User: The target is large ribosomal subunit protein bL21 from Bacillota, possibly one domain of it: MYAVIVTGGKQFKVSEGDELEVEKLDAQVGDKVEIQYILKVDGEGMSTQTGVVTAEVLEHGKGDKIVVFKYKAKKNERRKNGHRQPFTRIRITSIA

The starting binder is a nanobody: QVQLVESGGGSVQAGGSLRLSCAASGYTYDISKMAWFRQAPGKGDERVAVIKISDGSTNYADSVKGRFTISQDNAKNTVYLQMNSLKPEDTALYYCASLRLIEDYVYKLNWGQGTQVTVSS

Folding the sequences together gives this model.
Amino acid sequence: MYAVIVTGGKQFKVSEGDELEVEKLDAQVGDKVEIQYILKVDGEGMSTQTGVVTAEVLEHGKGDKIVVFKYKAKKNERRKNGHRQPFTRIRITSIA
Amino acid sequence: QVQLVESGGGSVQAGGSLRLSCAASGYTYDISKMAWFRQAPGKGDERVAVIKISDGSTNYADSVKGRFTISQDNAKNTVYLQMNSLKPEDTALYYCASLRLIEDYVYKLNWGQGTQVTVSS
């Protein structure tokens, strides 16, 4: 069984016990969050009923640095940038 | 901070009924939904019932449909769980939760301390 959730403009296929990084949520580590799913797939097939995934916030952070070569964006100047995207790591505790 | 106070738990024989109450106080202005969750020994959290504060619409876990009813007081921020036809598998610590919308379709939960419900055969 799995559900598809949308958060931060991205879709995620999740099952109970999964950990994933999502766009940063306005919540504290240890908080529980509830996310509506857009569909659920189980032994009875696909469901689009109003249902939810419950998750625990495990940590907040920034992603790994991404080295971006910006030669064309900055006047013949060669430079490296680190971009770190804020994220929240969550653990799926239940799908209803 | 929102403070949630549950009451009404206890012991009952199978087939019996209990009514749980949850009073919310403090920063209640941004609560979108109220819910009852339960945690049985060795199991994860299960949302058994939820009510949307603005319109009173409800939803139930399949395991309790037809037996449990969530309702709200006209005074708002107070909800009840009427539990009928109780079974031993309904034994759990029952938590009231408030749900505040923090992102599109994502809610932060705030929990009470819970009230124990024990159903003996």

Where do they meet?

Model: The binder's CDR3 runs alongside the target strand from Asp31 to Gln36, pairing backbone to backbone, and reaches the target loop bearing Leu25 and Asp26. Framework residues add contacts nearby. All structures and outcomes here are predictions, with no binding measurements behind them. Numbering is sequential along each chain, and mutations are always in the binder.

User: The first trial is N59T, in CDR2, where Asn59 only grazes target Thr50. What happens?

Model: Predicted affinity is essentially unchanged. Thr59 makes no lasting contact, so that brush probably matters little. The starting design remains the baseline.

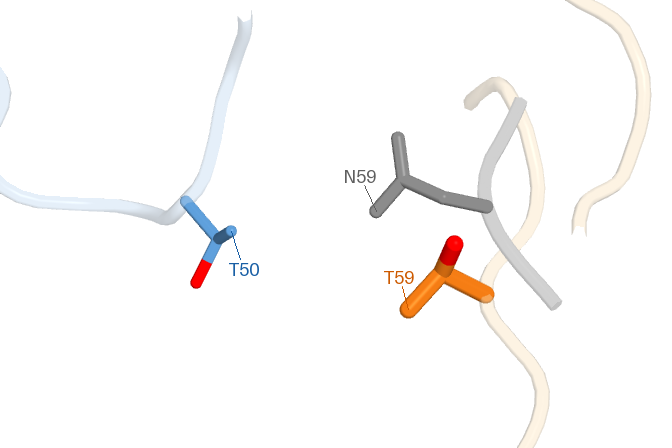
N59T near target Thr50, with the old side chain gray, the new one orange and the target blue. Throughout, dashed lines are the polar contacts of just the one model drawn; some don't hold up in repeat predictions, and the text doesn't count them.

User: What about I102A/Y105M/L109T in CDR3? Ile102 rests on target Asp26, Tyr105 pairs with target Gln36, and Leu109 covers target Lys32, Val33 and Glu34.

Model: This variant is predicted to bind far worse and has no reliable placement. Shrinking or reshaping these side chains together may remove too much packing, though no single mutation can be blamed.

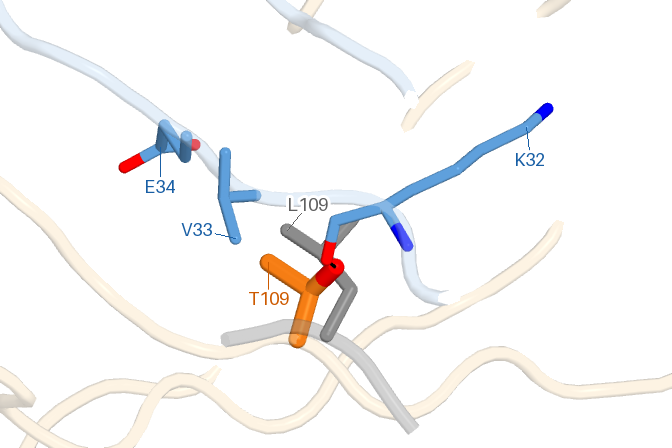
L109T beside target Lys32, Val33 and Glu34.

User: Next is I53R/L109I. Ile53, in CDR2, has no stable contact, and Leu109 lies on that same stretch of strand.

Model: The pair is expected to enhance affinity and becomes the baseline. Ile109 keeps the packing and the backbone hydrogen bond to target Lys32, Arg53 stays clear, and binder Lys108 loses its packing on target Asp31. Isoleucine's branched shape may favor strand pairing, but either mutation could be responsible.

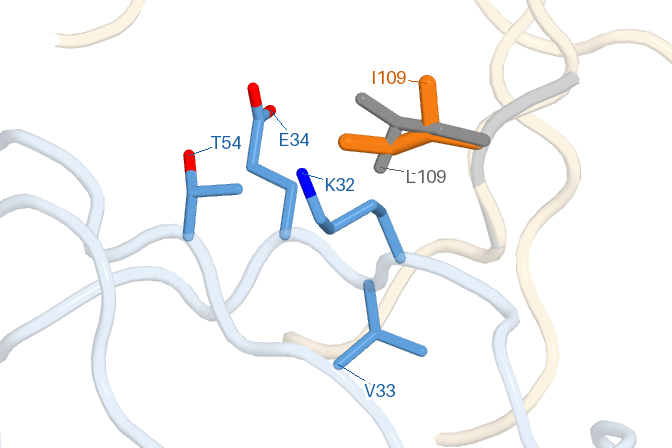
L109I with target Lys32, Val33, Glu34 and Thr54.

User: And I102F/Y105T/V106I? Ile102 now touches target Leu25 and Asp26, Tyr105 meets target Gln36, and Val106 sits against target Leu25 and Ile35.

Model: Predicted binding is much worse, with no dependable arrangement, so the baseline stands. Added bulk at 102 and 106, or the lost ring at 105, could upset the fit.

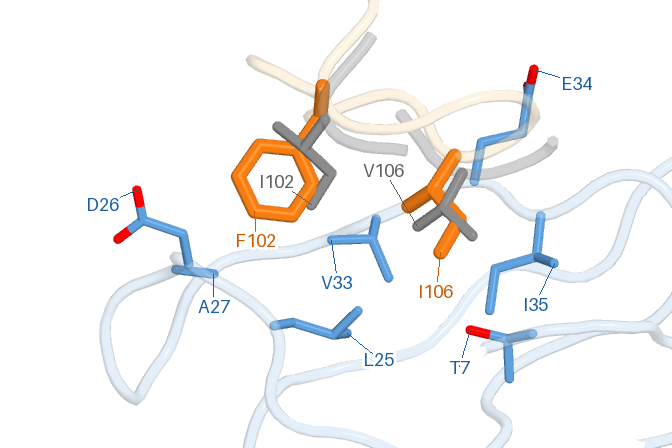
V106I and I102F near target Leu25, Asp26 and Ile35.

User: How does D104N/Y107K fare? In CDR3, Asp104 skims target Val6, and Tyr107 makes a backbone hydrogen bond with target Glu34.

Model: It is predicted to bind worse and is dropped. Both contacts survive, while binder Val106 gains target Val33 and framework Arg47 loses target Val52. The loop may sit differently, but the contacts give no clear cause.

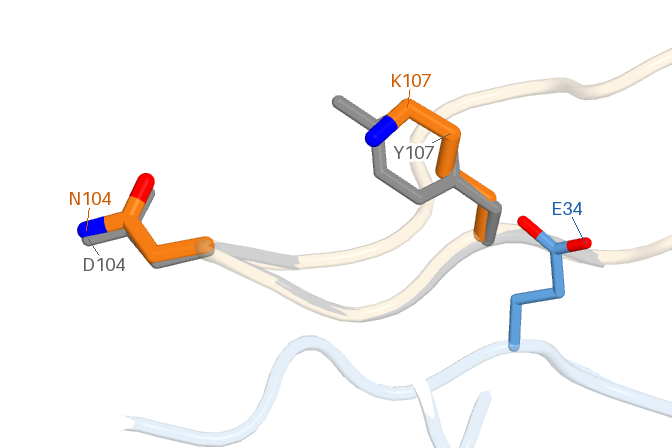
Y107K and D104N, with target Glu34.

User: Now E103Q/Y105N/Y107K. Glu103 hydrogen-bonds to target Thr7 and Gly8 and touches target Leu25, while the tyrosines pair with the strand.

Model: These mutations are expected to reduce affinity, so they are left behind. Gln103 bonds instead to the backbone of target Lys24 and Asp26, and Asn105 adds a bond to target Val6 but stops packing on Gln36. Strand pairing persists, yet binder Asp45 loses its salt bridge to target Lys32, and binder Arg47 its packing on target Glu34 and Val52. Those framework losses may outweigh the new bonds.

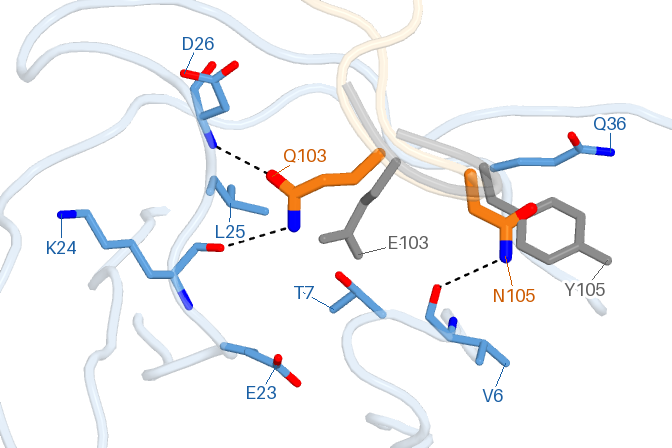
E103Q and Y105N among target Val6, Thr7, Lys24, Asp26 and Gln36.

User: What of L99R/K108Y/I109D? Leu99 leans on target Glu34, Lys108 forms a salt bridge with target Asp31, and Ile109 covers the strand.

Model: The model predicts far worse binding and cannot place this variant with confidence, so it is discarded. Removing a salt bridge and putting a carboxylate beside target Glu34 are both plausible costs.

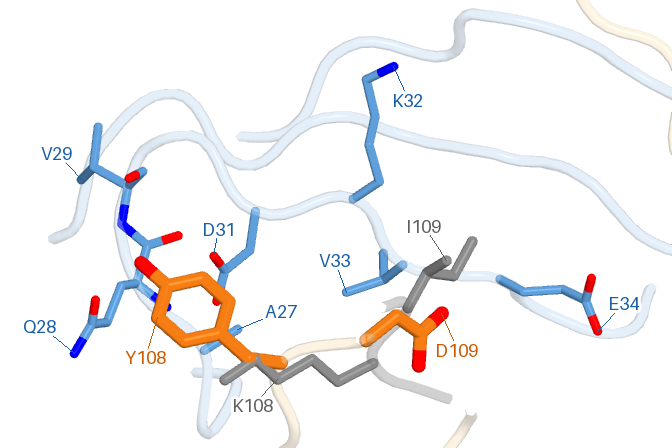
K108Y and I109D, laid onto the earlier design's pose, near target Asp31, Lys32 and Glu34.

User: L101Q changes a CDR3 residue with no persistent target contact. What is the result?

Model: It is predicted to bind better and becomes the baseline. Gln101 makes no lasting contact either, but binder Glu103 shifts its packing from target Leu25 to Thr7, and binder Tyr105 gains target Val6. A polar residue here may help the loop settle.

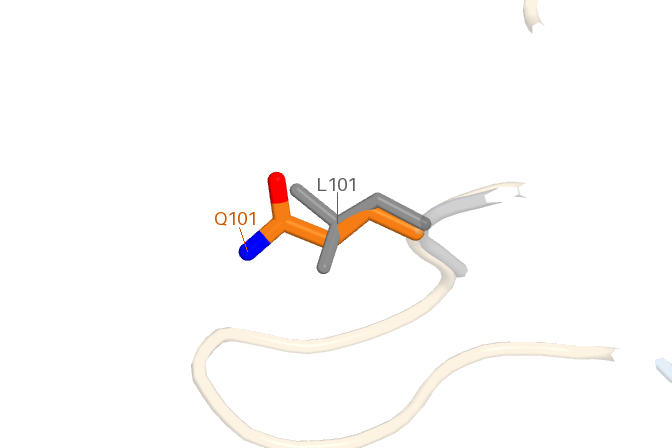
L101Q, with no target residue close enough to draw.

User: And R100K, where Arg100 has a salt bridge to target Asp26?

Model: Expected affinity stays about level, and the baseline is kept. Lys100 loses the bridge, and binder Lys108 loses its own to target Asp31, suggesting that neither is essential.

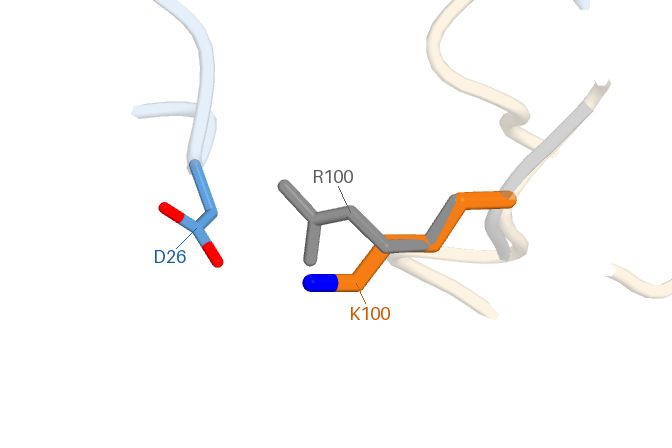
R100K near target Asp26.

User: What does I102G do? Ile102 lies against target Leu25 and Asp26.

Model: On its own it is expected to reduce affinity sharply, leaving no credible complex, so Ile102 stays. Glycine removes the packing and loosens the backbone. The earlier alanine and phenylalanine variants, though mixed with other mutations, also fit a need for a midsized aliphatic group.

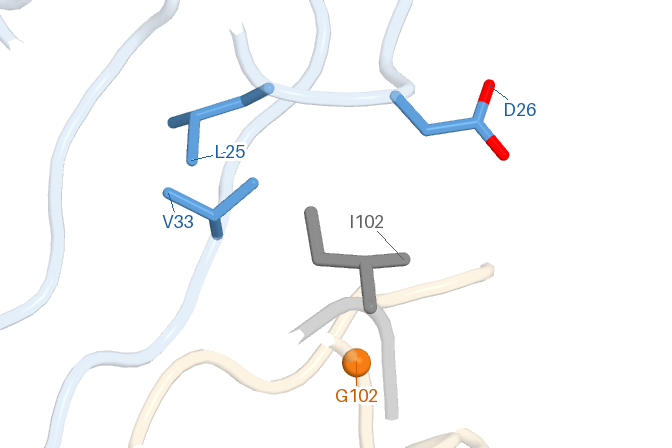
I102G beside target Leu25, Asp26 and Val33.

User: Next comes L99K/E103G/I109F. Leu99 and Ile109 both touch target Glu34, and Glu103 bonds to target Thr7 and Gly8.

Model: This trial is predicted to bind much worse and is set aside. Its placement is uncertain, so lost hydrogen bonds, a charge at 99 and crowding at 109 remain only candidate causes.

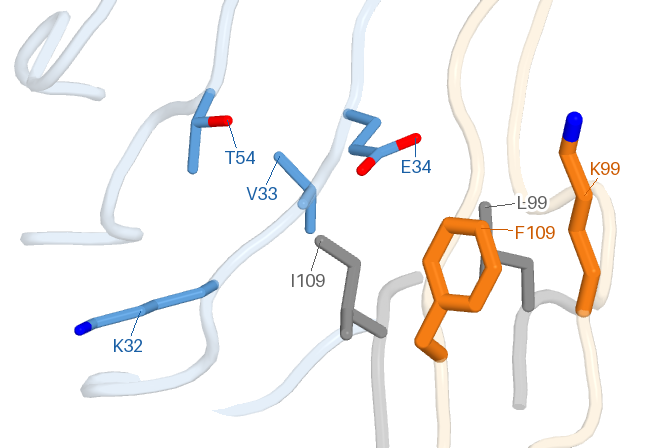
I109F and L99K by target Lys32, Val33 and Glu34.

User: How about R100V/Y105I/I109T? Arg100 bridges to target Asp26, Tyr105 touches target Val6 and Gln36, and Ile109 lies along the strand.

Model: A large drop in affinity is predicted, without a trustworthy structure, and the baseline holds. Since R100K gives up the bridge at little cost, reduced packing at 105 or 109 seems the likelier cause.

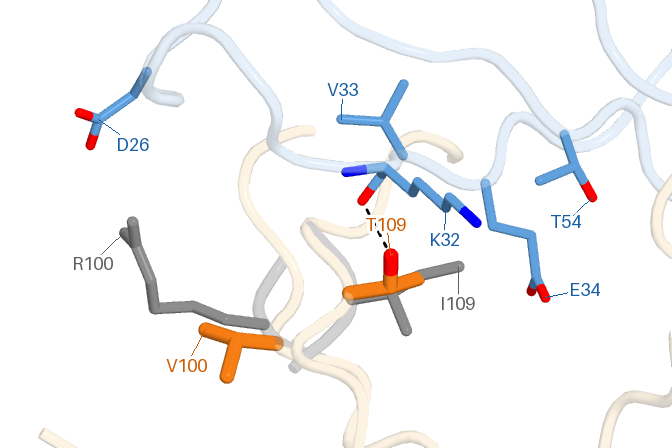
I109T and R100V with target Asp26, Lys32, Val33 and Glu34.

User: Y105F/V106Q/Y107D alters consecutive residues that meet target Gln36, Ile35 and Glu34, respectively. What follows?

Model: Binding is predicted to be far worse, with no convincing docked position, so none is kept. Gln106 would bring a polar group to a hydrophobic patch, and Asp107 a negative charge near target Glu34. Phe105 cannot be judged separately.

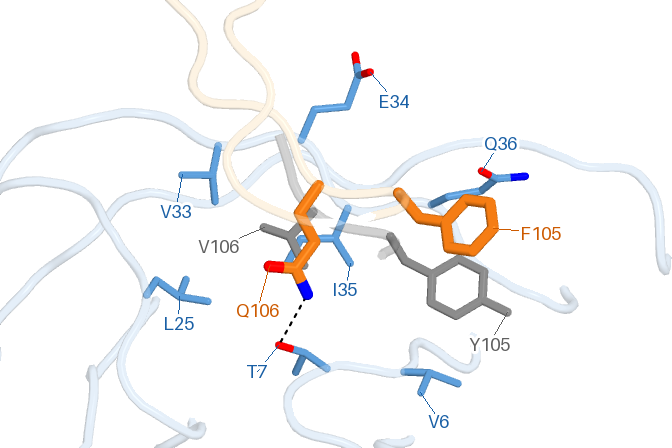
V106Q and Y105F near target Val6, Leu25, Ile35 and Gln36.

User: And V106W alone, where Val106 touches target Ile35?

Model: Predicted binding is about the same, so Val106 remains. The tryptophan spreads over target Ile5, Leu25, Val33, Glu34, Ile35 and Ile90 and hydrogen-bonds to Thr7. However, binder Glu103 moves from target Thr7 toward Leu25 and Asp26, binder Arg100 loses its bridge, and binder Ile102 leaves target Leu25. The gains and losses may cancel.

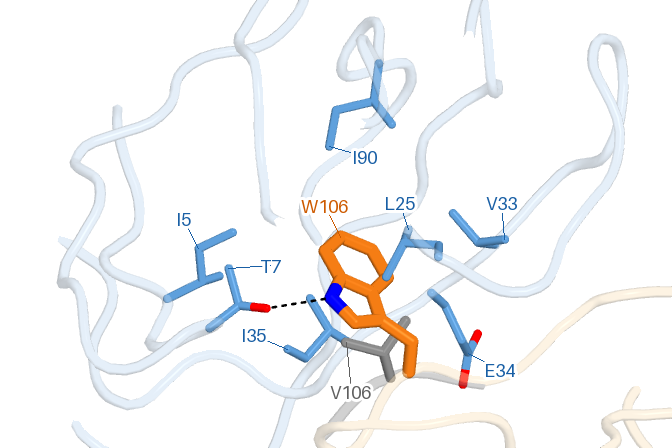
V106W among target Ile5, Thr7, Leu25, Val33, Ile35 and Ile90.

User: What about D30I/S32A/K52R? None of these binder residues, in CDR1 and CDR2, holds a contact with the target.

Model: Together they are expected to enhance affinity, and all join the baseline. The new residues also stay off the target, so contacts do not explain the gain.

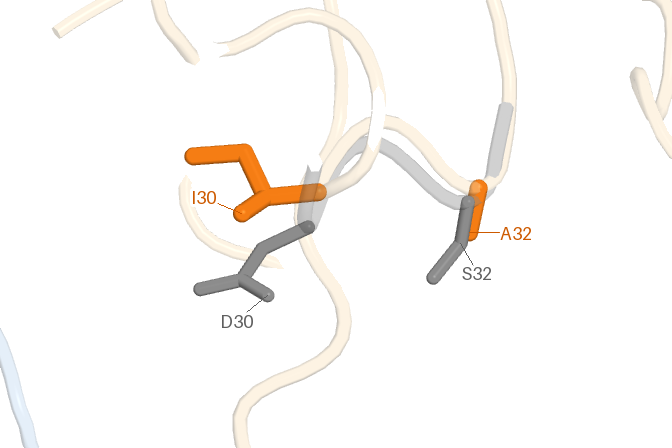
D30I and S32A, with no target residue near enough to show.

User: What happens with I109T alone? Ile109 bonds to the backbone of target Lys32 and covers target Lys32, Val33 and Glu34.

Model: It is predicted to bind far worse, and Ile109 stays. Thr109 keeps the backbone bond but loses the packing. Threonine is branched like isoleucine but smaller and polar, so nonpolar bulk appears to be what counts. This mutation could account for the earlier trials containing Thr109.

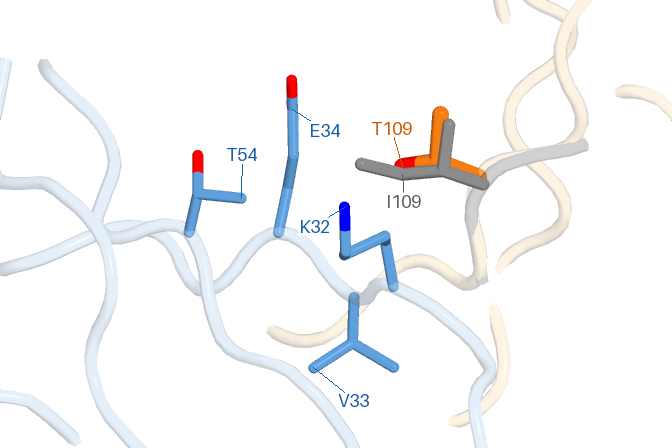
I109T against target Lys32, Val33, Glu34 and Thr54.

User: Which design is best overall?

Model: The one carrying D30I/S32A/K52R/I53R/L101Q/L109I is predicted to bind far better than the start, although its modelled interface is only moderately certain. Its sequence is: QVQLVESGGGSVQAGGSLRLSCAASGYTYIIAKMAWFRQAPGKGDERVAVIRRSDGSTNYADSVKGRFTISQDNAKNTVYLQMNSLKPEDTALYYCASLRQIEDYVYKINWGQGTQVTVSS

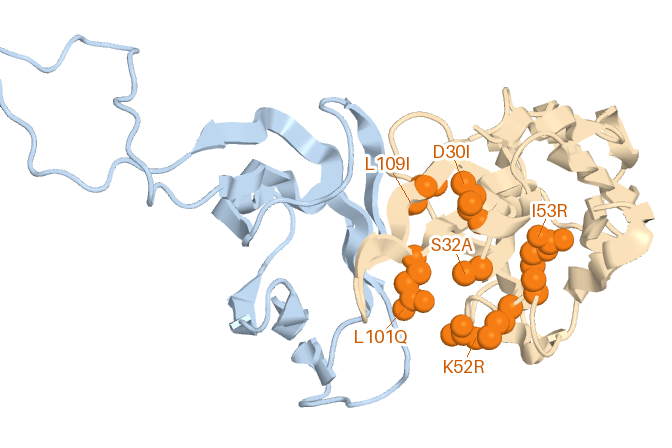
The final complex, with the target pale blue, the binder pale orange and the mutated side chains as orange spheres.

User: So what does this target want from a binder?

Model: The predictions favor a CDR3 whose residues 105, 107 and 109 pair with the backbone of target Gln36, Glu34 and Lys32. The clearest side-chain needs are isoleucine or leucine at 109, covering the strand, and isoleucine at 102, against target Leu25 and Asp26. Position 106 accepts valine or tryptophan at the hydrophobic patch around target Ile35, and 101 does better as glutamine than leucine.

Binder Leu99, Glu103, Tyr105 and Tyr107 seem worth keeping, though they change only in combinations. Framework Asp45 and Arg47 complement the charges of target Lys32 and Glu34, while the salt bridges from binder Arg100 and Lys108 look more dispensable. The predictions argue against glycine at 102, threonine at 109, and replacing several contacting CDR3 residues at once.